The target was a gamma-glutamylcyclotransferase family protein from Streptomyces: MLFCYGTLQFDAVLMALLGRIPKRVSASAPGYRAAALEDRVYPGLVIGGAADAASGVVLTDLSREEWRILDAFEDDRYDLREVLLSDGASGWAYVWPAGGVRAEDWDAAEFEARHLPTYAARCARLAPKLASGQPKGE

The starting design was a 79-residue minibinder: MSIAEEAEELKAEIRRLVEEIRRLVEQLPGSSEEIRRMRRAADLLRVEAEAAEDIEELREDVEALRELLRRVREEVARQ

The site on the target combined a helix carrying R64, W67, R68 and D71, an acidic loop running from E74 to Y78, and strands bearing D79, L80, R81, W92 and Y94. The binder laid its second helix across this surface, with E57 and D61 reaching in from its third. All structures and binding effects here were computed rather than measured, and may be mistaken. Each design was made from the baseline, meaning the best design up to that point.

Following R40P, the binder was predicted to bind far more weakly. Binder R40 had hydrogen-bonded to the target backbone at D71, E74, D75 and Y78, formed a salt bridge with D71 and rested against Y94. With proline there, no reliable complex emerged. Proline can supply none of those polar interactions, and it probably distorted the helix as well.

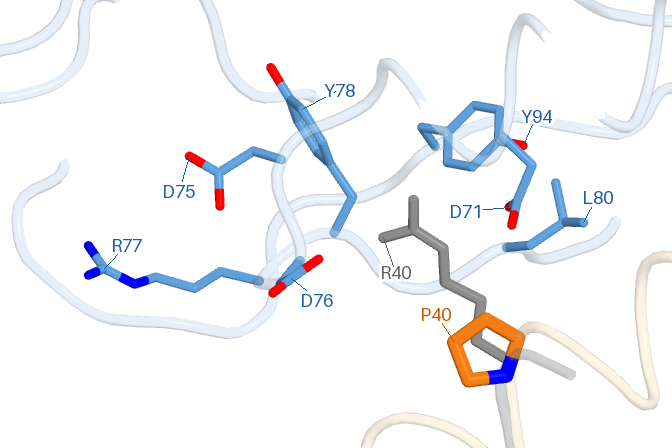
R40P laid onto the baseline pose near target D71, D75, Y78 and Y94, with the old side chain gray, the new one orange and target residues blue. The close-ups each come from a single predicted structure, whose polar contacts are dashed; a bond that most other predictions lack is treated as absent in the text.

Judged against the baseline, R40M, R46M, A49F and E57M together greatly diminished predicted binding. The binder could not be placed with any certainty. The methionines removed the charges that binder R40, R46 and E57 had paired with target D71, E82 and R64, while phenylalanine added bulk at a position that had only grazed R64. The damage could not be assigned to one mutation.

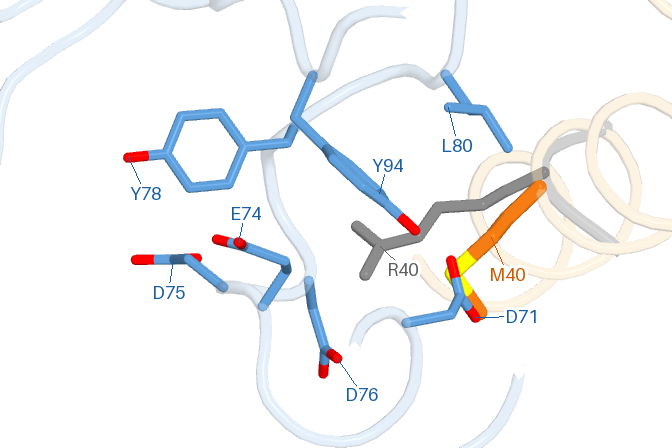
R40M laid onto the baseline pose, with target D71, E74, D75 and Y78.

For E50M, the takeaway was that modelled binding deteriorated. Binder E50 had only brushed target W92, and methionine found no lasting partner. Elsewhere, the salt bridge to target D79 passed from binder R39 to R36, amid other small shifts. These contacts did not explain the decline.

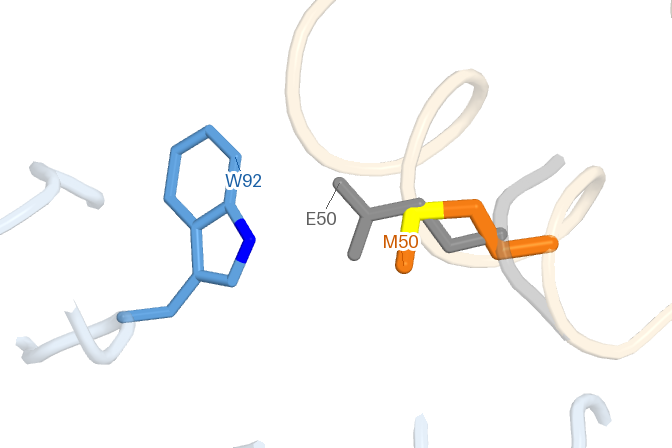
E50M beside target W92.

Predicted affinity fell sharply with R37Y, D43F, V47T and E48P, and no convincing binding mode remained. Binder R37, D43 and E48 had formed salt bridges with target D76, R81 and the R64/R68 pair, respectively, and V47 had sat against W67, L80 and W92. Either the lost charges or a proline within the binding helix could have been responsible.

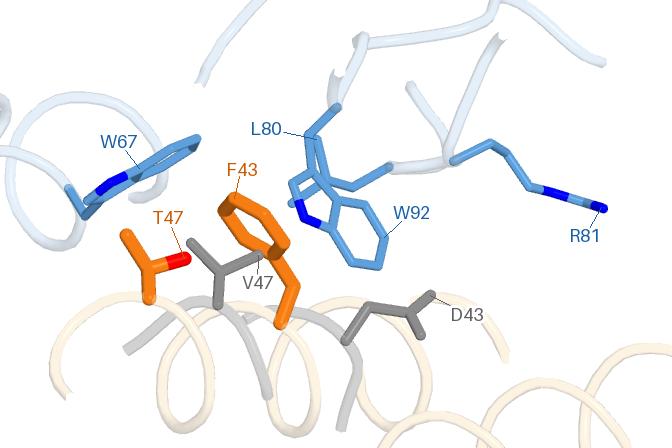
D43F and V47T near target W67, L80, R81 and W92.

After R40K, the binder was expected to bind about as strongly as before. Lysine kept only the hydrogen bond to the target's Y78 backbone, and binder D43 slipped off L80. That so much of the arginine's network could go suggested that a long, positively charged side chain near the acidic loop mattered more than any particular bond. Arginine stayed in the baseline.

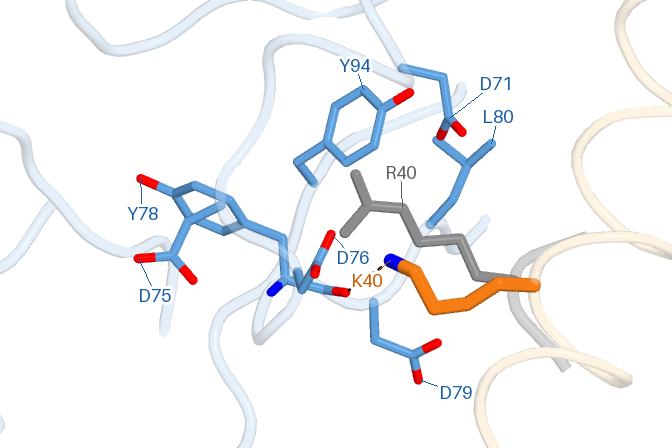
R40K among target D71, D75, D76 and Y78.

E48I conferred improved binding in the prediction and became the baseline. Glutamate had formed salt bridges with target R64 and R68. Isoleucine gave those up, kept the backbone hydrogen bond to R64 and packed against R64 and W67. Exposed salt bridges often earn little because water competes for both partners, so covering the tryptophan and the arginine's aliphatic stem was probably the better trade.

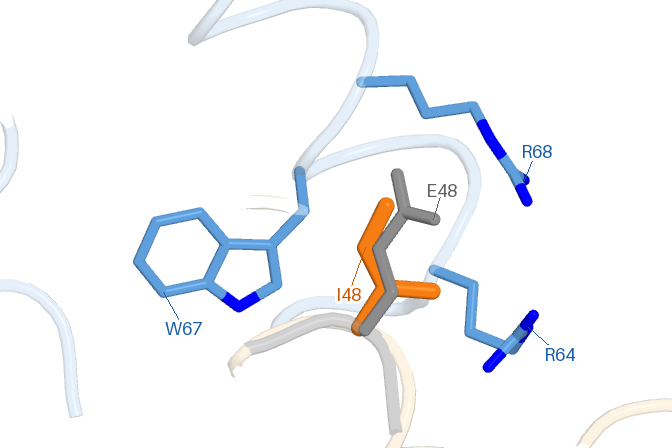
E48I with target R64, W67 and R68.

With R46Y, the modelled result was that binding held steady. In the new baseline, binder R46 had no persistent partner, whereas tyrosine lay against target W92. Binder D43 gained a salt bridge to R81, and R39 lost its bridge to D79. The aromatic contact brought no clear net benefit, and the baseline was unchanged.

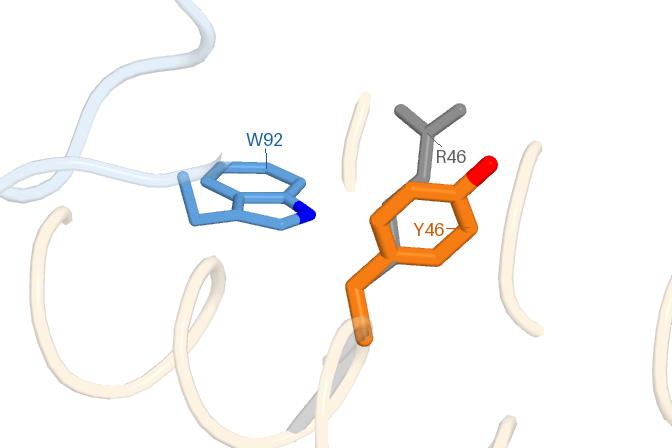
R46Y beside target W92.

Computed affinity decreased greatly following V47Y. Like valine, tyrosine touched target W67 and W92, and it added a hydrogen bond to the backbone of M1. The contacts looked no poorer, but the large ring may have been too much for the space between the tryptophans.

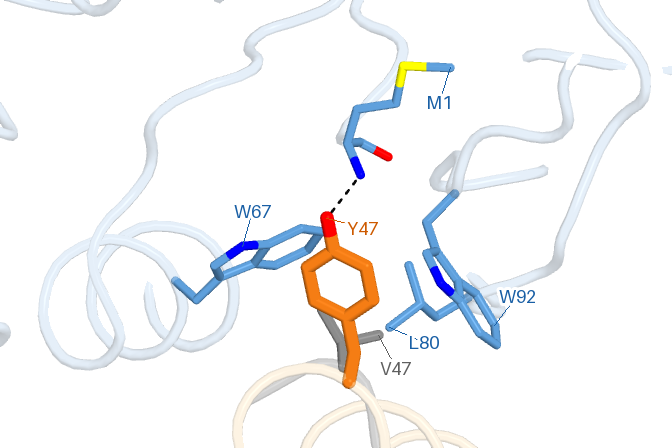
V47Y with target M1, W67, L80 and W92.

Carrying D43L, L44M, E50L and E57L, the binder was predicted to bind much more weakly. Binder L43 scarcely reached target L80, M44 kept W67 and D71 but lost L80, and L50 had no stable contact. L57 still leaned on target R64 without the salt bridge, and the backbone hydrogen bond from binder I48 disappeared. Adding hydrophobic residues had not produced better packing, though their individual effects could not be separated.

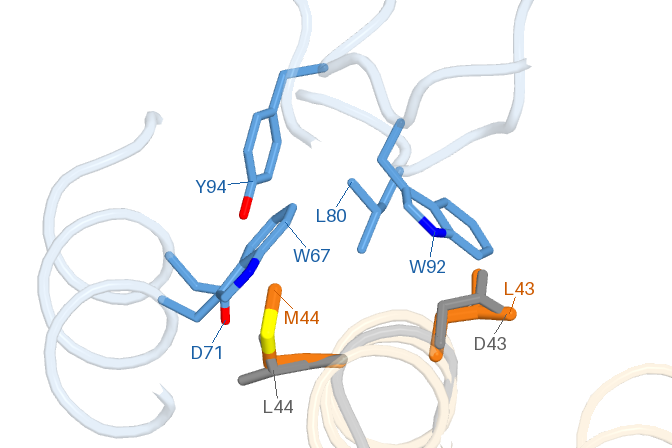
L44M and D43L near target W67, D71, L80 and W92.

Relative to the baseline, D61W severely reduced predicted binding. Binder D61 had formed a salt bridge with target R64, and the tryptophan variant yielded no trustworthy complex. Losing the charge partner, crowding the arginine, or both could have accounted for this.

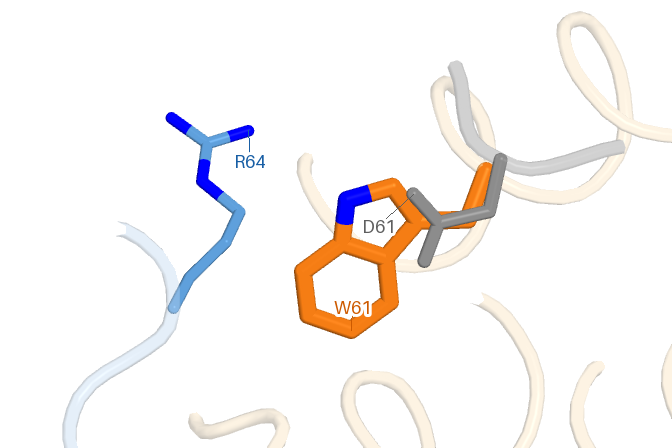
D61W next to target R64.

The computed verdict on R40A was that binding deteriorated badly. Alanine reached none of the arginine's partners on the target, leaving the backbone around the acidic loop, D71 and Y94 unengaged, and binder D43 lost L80. Since alanine suits a helix well, this pointed to the missing side chain itself, consistent with lysine having been an adequate substitute.

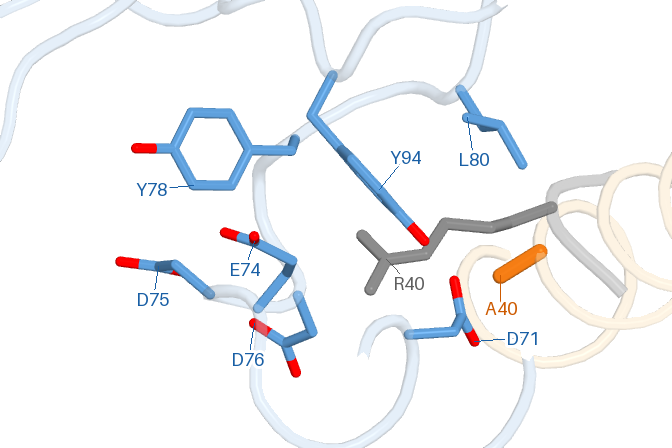
R40A with target D71, E74, D75, Y78 and Y94.

Modelled affinity decreased following R40Y, I48A, E50D and D61S, and the binder moved to a different position on the target. Binder Y40 now lay against target A12, M15 and A16, A48 grazed A121, S61 hydrogen-bonded to R125, and D50 had no regular partner. Stripping away the side chains that had held the acidic loop and R64 probably released the original site.

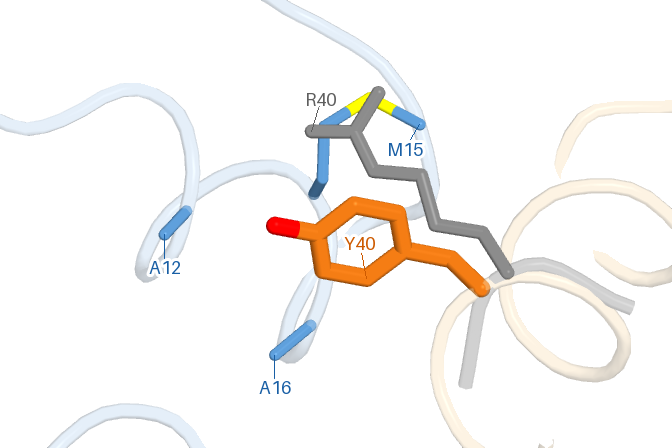
R40Y near target A12, M15 and A16, with the baseline binder laid onto the new pose.

Following R39K, V47M, A51V and D61E, the binder was expected to bind far less strongly. Binder K39 lost the salt bridge to target D79, M47 still touched both tryptophans, and V51 only skimmed L62 and W67. Binder E61 paired with R64 and R68, and E60 also reached R64, but I48 lost its backbone hydrogen bond. The extra salt bridges did not compensate. Crowding at position 47 was one possible cause among several.

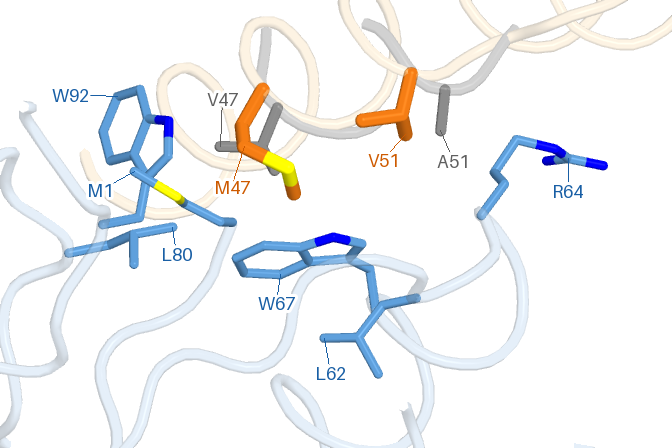
V47M and A51V near target L62, R64, W67 and W92.

Judged against the baseline, L44Y diminished modelled binding. Leucine had nestled against target W67, D71 and L80, whereas tyrosine lay against R68 and D71. Binder R40 also lost its hydrogen bond to the E74 backbone, and D43 left L80. The ring apparently fitted the hydrophobic patch poorly and unsettled its neighbors.

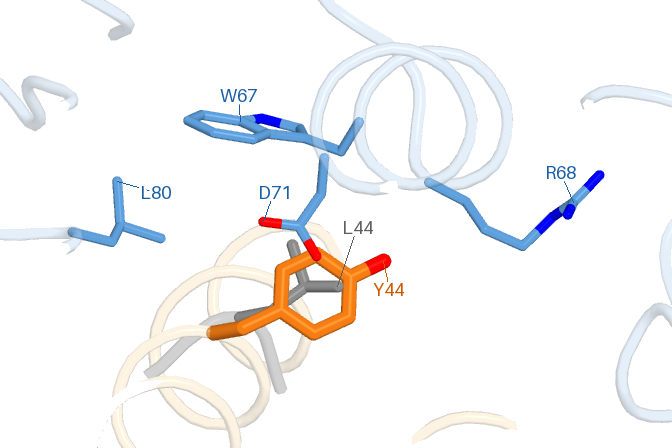
L44Y with target W67, R68, D71 and L80.

For E26D, R46Y, A51L and E57Q, the prediction was that binding improved, and all four were carried into the baseline. Binder L51 packed against target R64, which alanine had hardly reached, and Q57 stayed against R64 without the salt bridge. Y46 covered W92, while position 26 remained out of contact. Binder D43 gained the bridge to R81 as R39 lost D79. Because R46Y alone had been neutral, the leucine's packing was a plausible contributor, but this design did not isolate it.

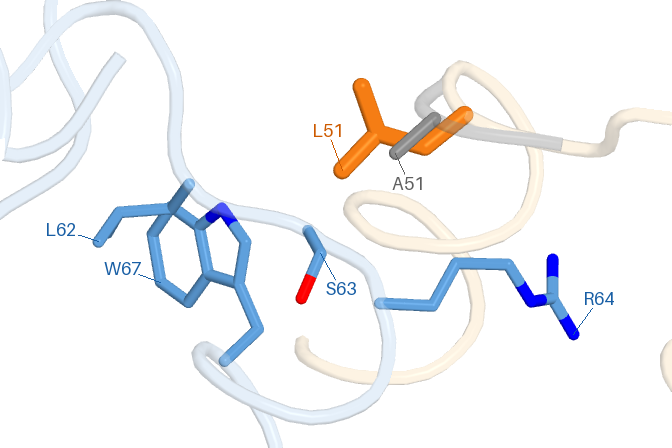
A51L beside target L62, S63, R64 and W67.

Predicted affinity dropped steeply after D61R. The salt bridge to target R64 was replaced by a positive charge close to both R64 and R68. Binder D43 lost its bridge to R81, and I48 its backbone hydrogen bond. Repulsion was the likely explanation, and as with tryptophan, a small acid had given way to a bulky residue unable to pair with R64.

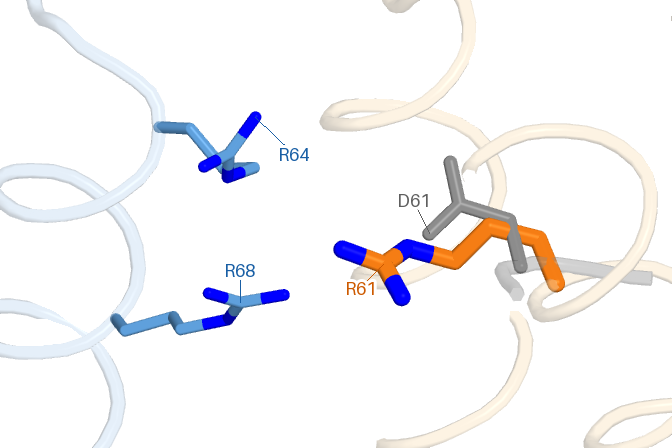
D61R facing target R64 and R68.

With L51S, the binder was computed to bind more weakly. Serine did not maintain the leucine's contact with target R64, and the backbone hydrogen bond from binder I48 went too. This supported the idea that a sizeable nonpolar side chain at position 51 helped seat the binder against that arginine.

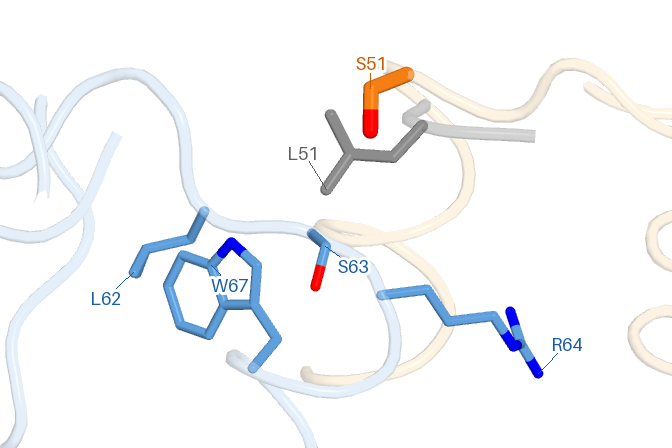
L51S near target L62, S63, R64 and W67.

V47A conferred no appreciable change in predicted binding, so valine was retained. Alanine still contacted target W67 and W92. The binder's helix evidently ran close enough for a methyl group to reach them, which also fitted the poor result with tyrosine.

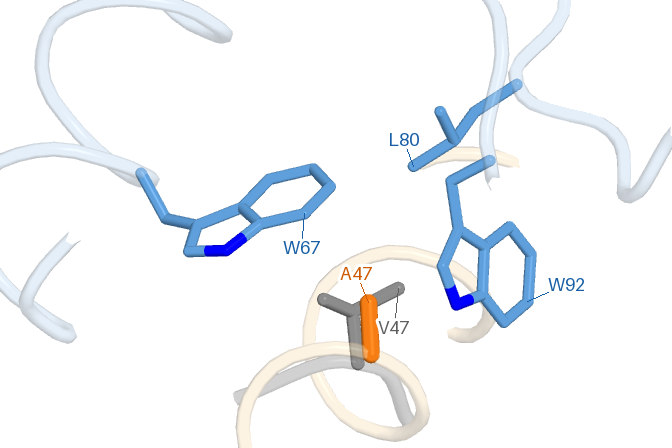
V47A with target W67, L80 and W92.

The modelled outcome of R36P, R37I, R40Q and Q57A was a severe deterioration in binding, with no dependable placement of the binder. Binder R36 had engaged target R77 and D79, R37 had grazed D76, R40 had held the acidic loop, and Q57 had rested on R64. Removing so much positive charge opposite the loop while putting proline into the helix offered several possible causes.

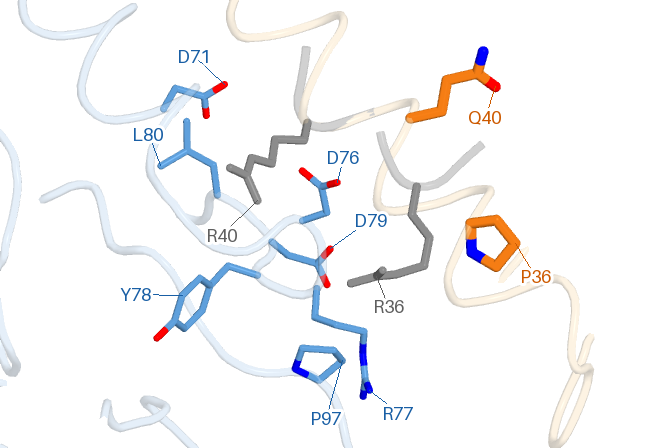
R40Q and R36P laid onto the baseline pose near target D71, D76, R77, Y78 and D79.

The best design overall carried E26D, R46Y, E48I, A51L and E57Q, and was predicted to bind far better than the start, through a confidently modelled interface: MSIAEEAEELKAEIRRLVEEIRRLVDQLPGSSEEIRRMRRAADLLYVIAELAEDIEQLREDVEALRELLRRVREEVARQ

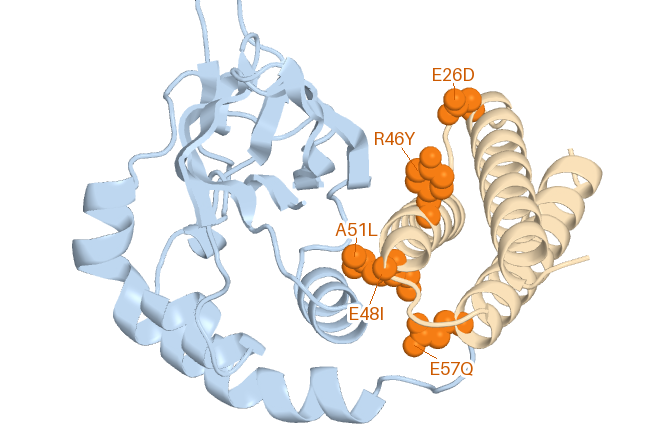
The final complex, with the target pale blue, the binder pale orange and side chains that differ from the start as orange spheres.

The predictions favored a binder that answered this target with charge at the ends of the site and compact hydrophobic packing between them. At the acidic loop, binder position 40 needed a long positive side chain, arginine or lysine. Binder R36 and D43 supplied neighboring salt bridges to target D79 and R81, though neither was tested alone. Over the target's W67, L80 and W92, the models preferred leucine to tyrosine at binder position 44 and a small residue, valine or alanine, at 47. Tyrosine at 46 was tolerated.

Around target R64, they favored nonpolar packing from binder I48 and L51, together with an aspartate at 61 to pair with the charge. They disfavored tyrosine at 44 or 47, tryptophan or arginine at 61, serine at 51, methionine at 50 and the loss of positive charge at 40. Every design with a new proline in the binding helix also fared badly, although each lost useful side chains at the same time.